Q: The target is a thioredoxin family protein.

Its sequence is: MKTFKLFLTLSLALFLTNSLSAQKIYNPSADAKQDITEAVAKAKKEGKHVLIQVGGNWCPWCIKMHKYLHSQEEINKLMRDNYVFIEVNYSKENKNKEVLKNLGYPQRFGFPVMLVLNANGERIHTQNTGNLEKDKAYDFDRVKSFLFNWRPDALNPANYK

The starting minibinder is: QMTELERARQRYQQLRRAALENGDEEFDVPEEFMNQIAENQGGEFNEDDLEIYRELQREAQQQ

Predicted complex (target, then binder):
Amino acid sequence: MKTFKLFLTLSLALFLTNSLSAQKIYNPSADAKQDITEAVAKAKKEGKHVLIQVGGNWCPWCIKMHKYLHSQEEINKLMRDNYVFIEVNYSKENKNKEVLKNLGYPQRFGFPVMLVLNANGERIHTQNTGNLEKDKAYDFDRVKSFLFNWRPDALNPANYK
Amino acid sequence: QMTELERARQRYQQLRRAALENGDEEFDVPEEFMNQIAENQGGEFNEDDLEIYRELQREAQQQ
């Protein structure tokens, strides 16, 4: 038996571990117009609003917001119960200029910026996420208040007398 | 702190000037600056980059 086969198995194992690199949050190649159309339809079916996070993989606060929404149990539940969440890319590869024009130029607030669409696809809010920060982090009460106040039930007339 | 933010502002102004001289209407100076930081750091950001991005964003919005 020769020992030369051992080196091939070690090389293959190293290659496989390197192929499991970190995934990107935003997809510059996504069809954002189609994604919004599908999100609005799903929001209508499920009695939700659409929550859009505009930004890019180049944006440290965009990455931090995505992780925050998915790691904070109470925030994540509030988001999933009331919103269909999508990302819309803004980067040198694709600035989504026509999509962002139709969303009312939300990039004017910097990134990330969030939009809330109702179940009819109408833009009802644009959120400057800089206003949700405290120190070098997103503030729990500010983020919770934003998501809570723009949920579908917050606009239910039966709650106001 | 001050010296790191001061270097970031100076580099931002260099990139902005170069973009204007080249007529690059699609160039986003804060994005390009953050891309260069990420490239120098293996594709990742640290906590200081959070403050740097917000400072550059404020600078860009004052134009």

A: All the structures and binding effects discussed here are predicted by computation, not measured.

Q: What happens with E32D and F45Y in the binder?

A: The pair is predicted to destabilize the complex severely. E32, in helix 2, only grazes target K92, while the loop residue F45 rests against target W58, P60 and I63. The variant has no reliable modelled placement. Tyrosine's hydroxyl may suit that nonpolar patch poorly, but the edits' effects cannot be separated. The starting sequence remains the working design.

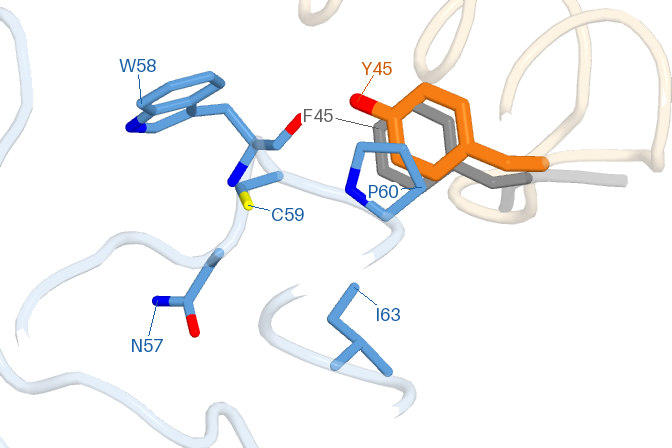
F45Y is shown with the variant laid onto the earlier pose, the old side chain gray, the new one orange and target residues, including W58, P60 and I63, blue. The close-ups each come from a single predicted structure, whose polar contacts are dashed; the text counts only contacts that most of the models share.

Q: And F45V alone?

A: Predicted affinity decreases sharply, and the edit is dropped. Again no trustworthy pose emerges. Valine is nonpolar but much shorter than phenylalanine, so it probably cannot cover target W58, P60 and I63 in this design.

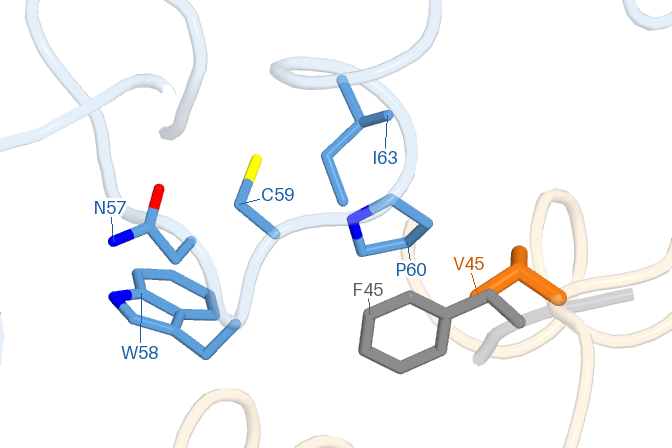
F45V is shown beside target W58, P60 and I63.

Q: What about A38L with Y53Q?

A: This variant is predicted to stabilize the complex and becomes the working design. In helix 3, Y53 lies against target W58, P60, W61 and F111 and hydrogen-bonds to the F111 backbone. Glutamine keeps that bond and the contacts with P60 and W61, and adds a bond to the W61 backbone. In helix 2, L38 brushes target N57, where alanine has no lasting contact. Glutamine's amide, able to both donate and accept hydrogen bonds, may suit the exposed backbone, though either edit could be responsible.

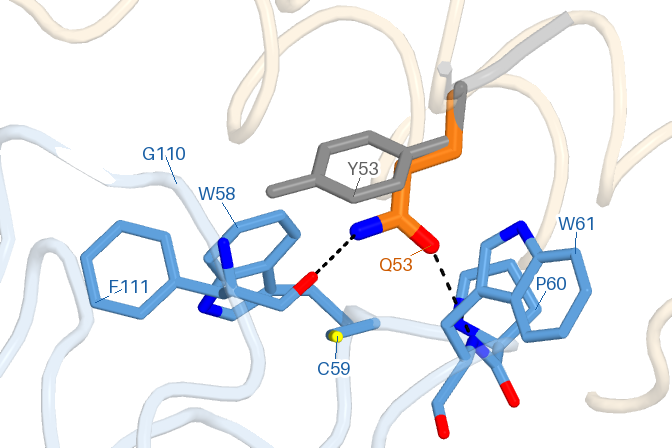
Y53Q is shown with target W58, P60, W61 and F111.

Q: What does P30M do?

A: Predicted affinity increases, and the edit is kept. P30, in helix 2, has no steady partner, whereas methionine reaches target W58. Its flexible nonpolar chain plausibly fits against the indole ring, and removing proline may also favor the helix.

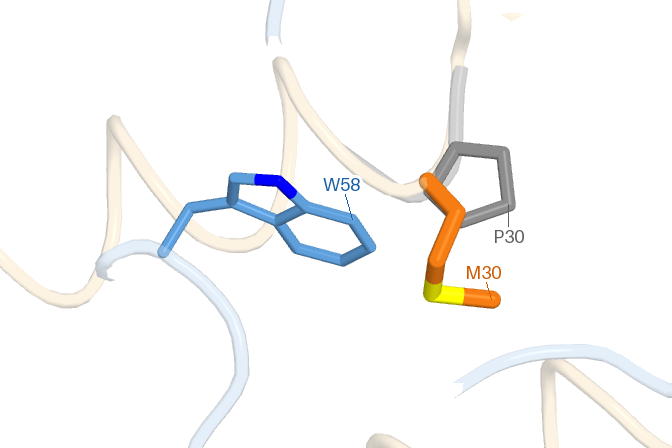
P30M is shown next to target W58.

Q: How does F45V fare in this working design?

A: It is predicted to be very harmful and is not kept. Valine holds on to target P60 but loses W58 and I63, and binder Q53 also leaves P60. New contacts from binder D28, L38 and D49 to target Y90, W58 and P60, respectively, apparently do not compensate.

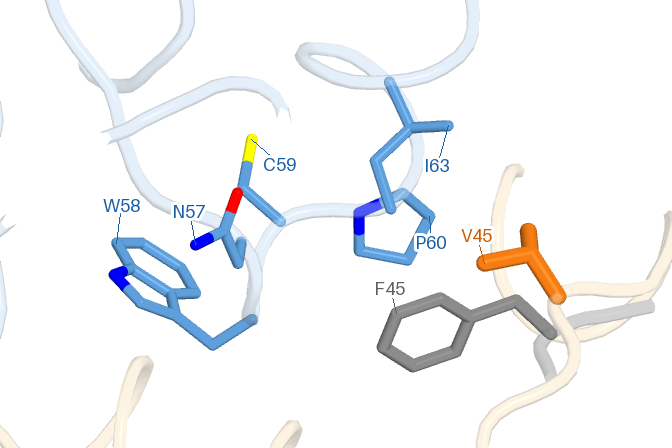
F45V is shown near target W58, P60 and I63.

Q: What comes of E26D with Q53W?

A: Predicted affinity decreases greatly, so both are discarded. D26, in helix 2, gains a salt bridge to target K97. W53 spreads across target W58, C59, P60 and W61, but gives up glutamine's hydrogen bonds to the W61 and F111 backbone. Tyrosine and glutamine both bond to the backbone here, which suggests that bulk is no substitute.

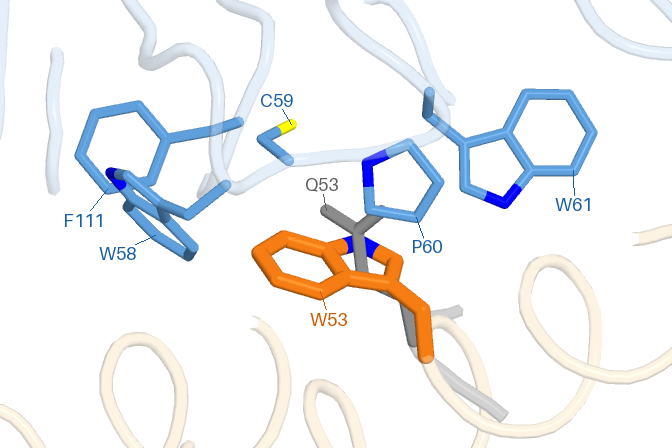
Q53W is shown with target W58, C59, P60, W61 and F111.

Q: And E31N, M34L and L50W together?

A: They are predicted to destabilize the complex strongly, and none is kept. In helix 2, N31 still touches target W58 and S91 but loses glutamate's contact with K92 and the hydrogen bond to its backbone. L34 meets target W58 and P60 as methionine does, and W50, in helix 3, keeps leucine's partners, target P60, W61 and K64. Asparagine's shorter reach or tryptophan's bulk could be at fault.

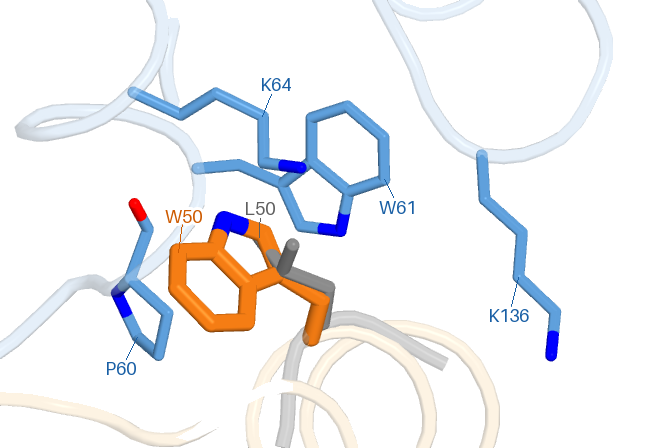
L50W is shown among target P60, W61, K64 and K136.

Q: What about D49M and R54L, both in helix 3?

A: The pair is predicted to be very harmful, leaving the working design unchanged. Position 49 only skims target P60 either way. L54 still lies against target W61 but cannot make arginine's salt bridge with target E133, which is the likelier cost.

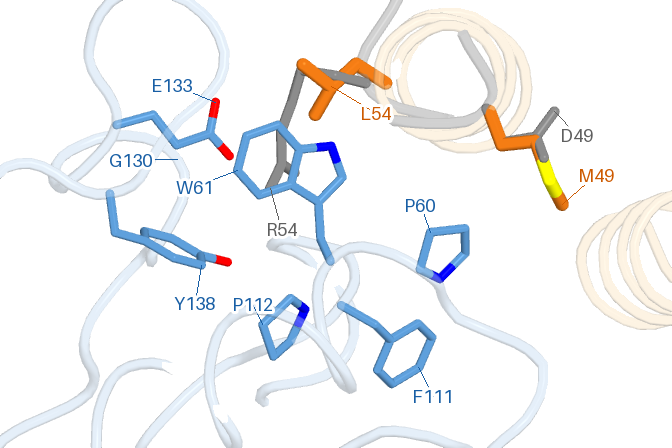
R54L and D49M are shown with target P60, W61, F111 and E133.

Q: How do E31Y and G43T turn out?

A: Predicted affinity decreases steeply, and neither is carried forward. Y31 retains glutamate's contacts with target W58, S91 and K92, including the backbone hydrogen bond, and loop position 43 has no steady target contact before or after. The contacts do not explain this result.

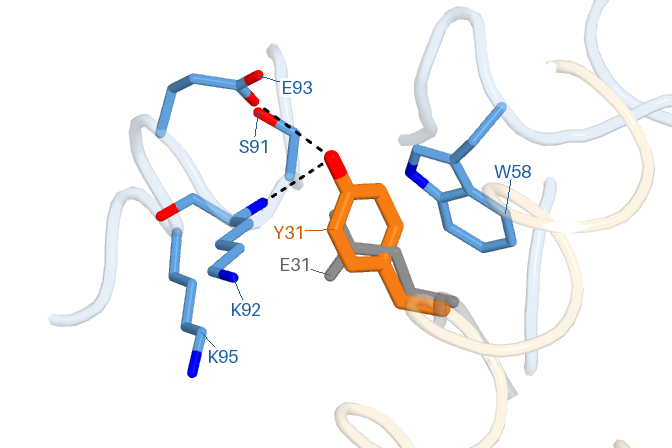
E31Y is shown beside target W58, S91 and K92.

Q: What if F45V comes with D49S?

A: Together they are predicted to stabilize the complex, and both enter the working design. V45 touches target P60 and I63, though not W58, and S49 settles against P60, which aspartate only grazes. Binder F27 also gains contacts with target W58, S91 and K95. D49S is all that separates this from the previous F45V variant, so serine makes the difference when valine is present. Perhaps a small, uncharged neighbor lets the loop sit closer.

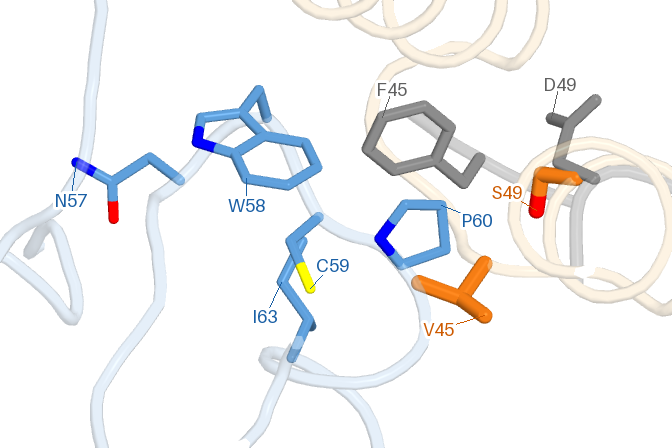
F45V and D49S are shown with target W58, P60 and I63.

Q: What is the effect of E25Q with E47Y?

A: They are predicted to be harmful and are set aside. Loop residue E25 trades its salt bridge with target K95 for a hydrogen bond. In helix 3, Y47 stays against target K136 but loses glutamate's salt bridge. These lysines seem to favor acidic partners.

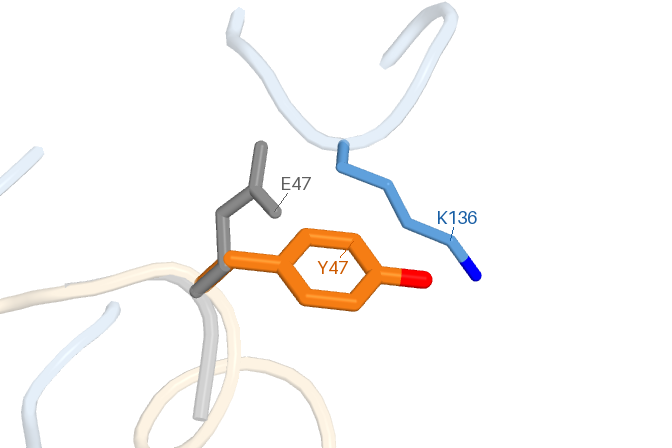
E47Y is shown beside target K136, with the old binder laid onto the new pose.

Q: And L38F with Q53Y?

A: Predicted affinity decreases, so L38 and Q53 stay. F38 adds target I63 to leucine's current partners, W58 and P60. Y53 adds packing against target W58 and F111 but loses the hydrogen bond to the W61 backbone, while binder F27 leaves target S91 and K95. This fits a preference for glutamine at 53, although neither edit is isolated.

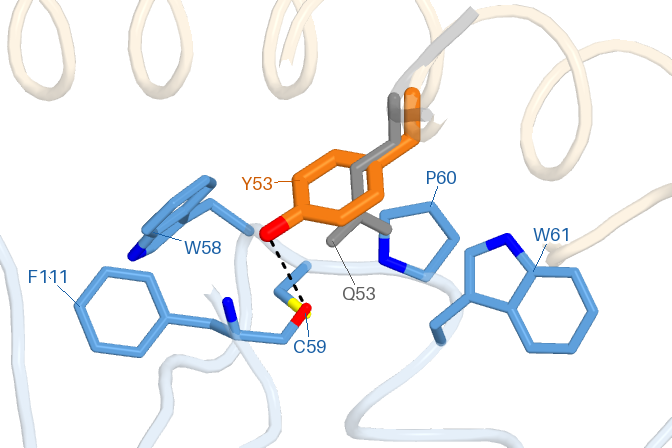
Q53Y is shown with target W58, P60, W61 and F111.

Q: What do V45M, E51D and Q57A do?

A: They are predicted to destabilize the complex greatly and are dropped. M45 keeps target P60 and I63, and D51, in helix 3, keeps the salt bridge to target K136. Further along that helix, A57 loses glutamine's hydrogen bond to the target F111 backbone. That loss may matter, but the whole binder also shifts, making blame hard to assign.

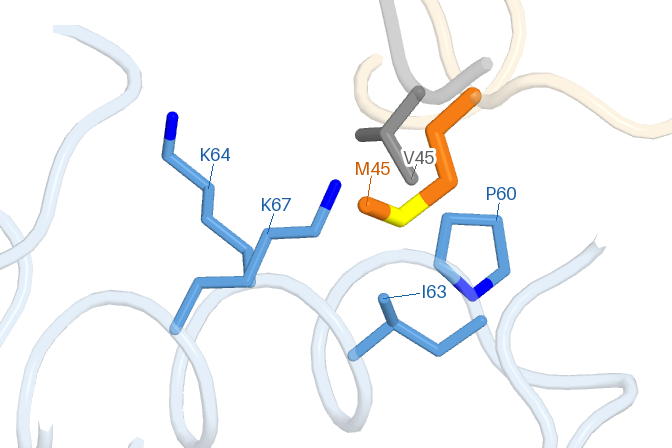
V45M is shown near target P60, I63, K64 and K67.

Q: How about E31W with L50W?

A: Predicted affinity decreases sharply, and the working design stands. W31 touches target W58 and S91 but loses K92 and its backbone hydrogen bond, while W50 has the same partners as leucine. Both variants containing L50W also lose that bond at 31, so the effect of L50W alone is unknown.

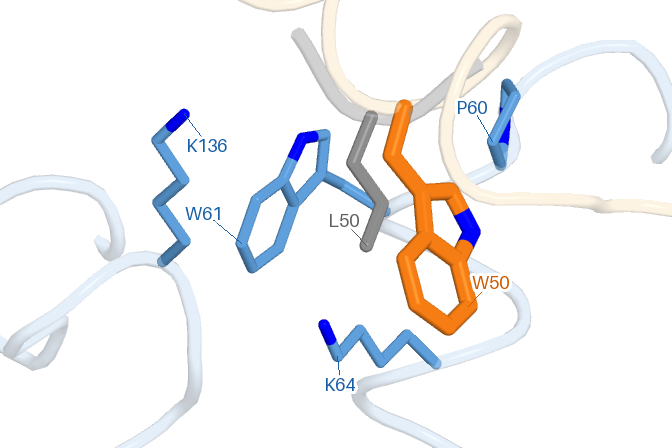
L50W is shown with target P60, W61, K64 and K136.

Q: What follows from Q57F and Q61N?

A: These helix 3 edits are predicted to be harmful and are not adopted. F57 leans on target F109 and G110 instead of hydrogen-bonding to the F111 backbone. N61 scarcely reaches target R108, whereas glutamine bonds to the backbone of R108 and F109. This stretch appears to favor glutamine's combination of length and polarity.

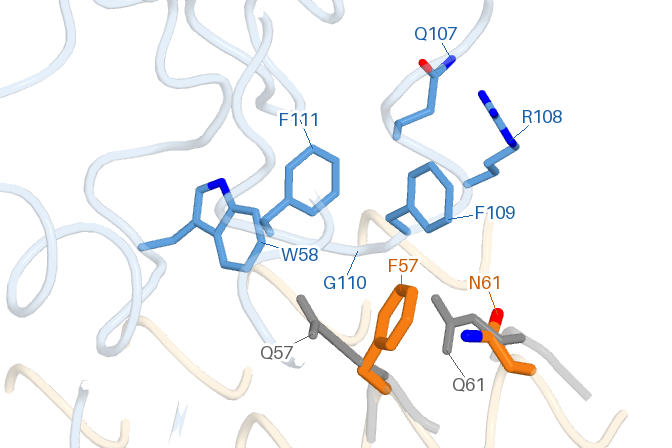
Q57F and Q61N are shown along target R108, F109, G110 and F111.

Q: And M30E, M34R and R54K?

A: The combination is predicted to be severely harmful and is rejected. No dependable pose emerges, so only the old contacts offer clues. M30 and M34 cover target W58, with M34 also on P60, and charged replacements probably suit that surface poorly. Lysine keeps the charge at 54 but may not match arginine's fit with target W61 and E133.

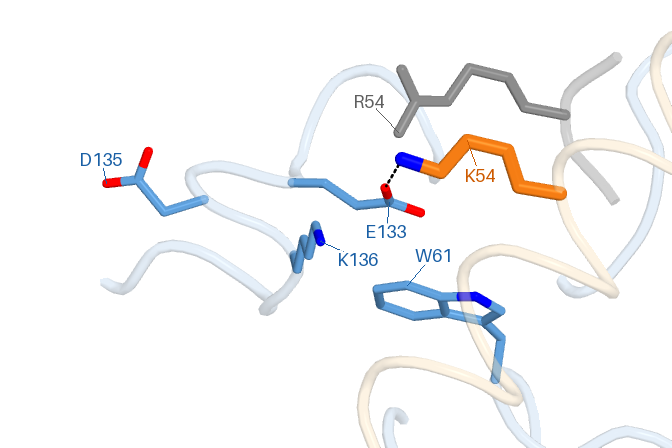
R54K is shown with target W61, E133, D135 and K136.

Q: What about E32D, N40E and E47D?

A: Predicted affinity increases, and all three are kept. D32 forms a salt bridge with target K92, where E32 has no steady contact. Position 40, in helix 2, has no lasting partner either way, and D47 stays against target K136 but loses its salt bridge. The new bridge is a plausible source of the gain, though no edit is isolated.

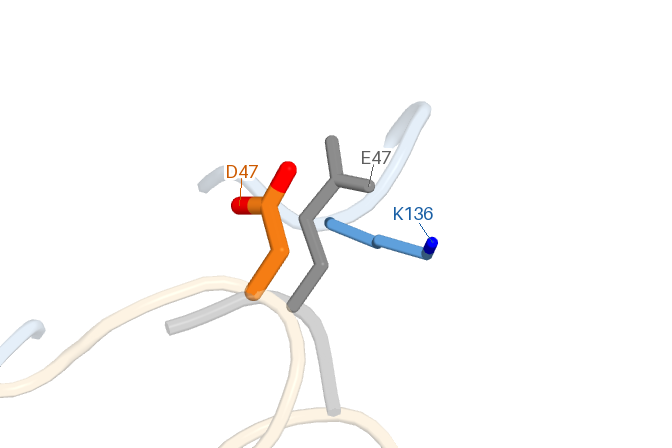
E47D is shown beside target K136.

Q: Which design is best overall?

A: That last variant, with a confidently modelled interface and a large increase in predicted affinity over the start. It carries P30M, E32D, A38L, N40E, F45V, E47D, D49S and Y53Q.

Its sequence is: QMTELERARQRYQQLRRAALENGDEEFDVMEDFMNQILEEQGGEVNDDSLEIQRELQREAQQQ

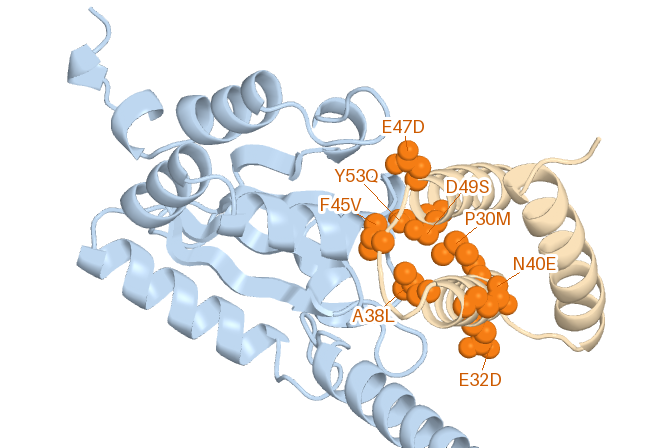
The whole final complex is shown with the target pale blue, the binder pale orange and side chains that differ from the start as orange spheres.

Q: What does this target want from a binder?

A: The predictions favor nonpolar cover for target W58, P60, W61 and I63, supplied by binder F27, M30, M34, L38, V45 and L50. Valine at 45 is favored only alongside serine at 49. They also favor side chains that hydrogen-bond to the target's backbone: glutamate at 31 for K92, and glutamines at 53, 57 and 61 for W61 and the stretch from R108 to F111. Around this core the charges are complementary, with binder E25 and D28 meeting target K95, D32 meeting target K92, E51 meeting target K136 and R54 meeting target E133.

The predictions disfavor variants that put charges at 30 and 34, remove the positive charge at 54, neutralize 25 and 47, or place aromatic rings at 31, 50, 53 or 57. Those warnings come from combined edits, so they are less certain for any single position.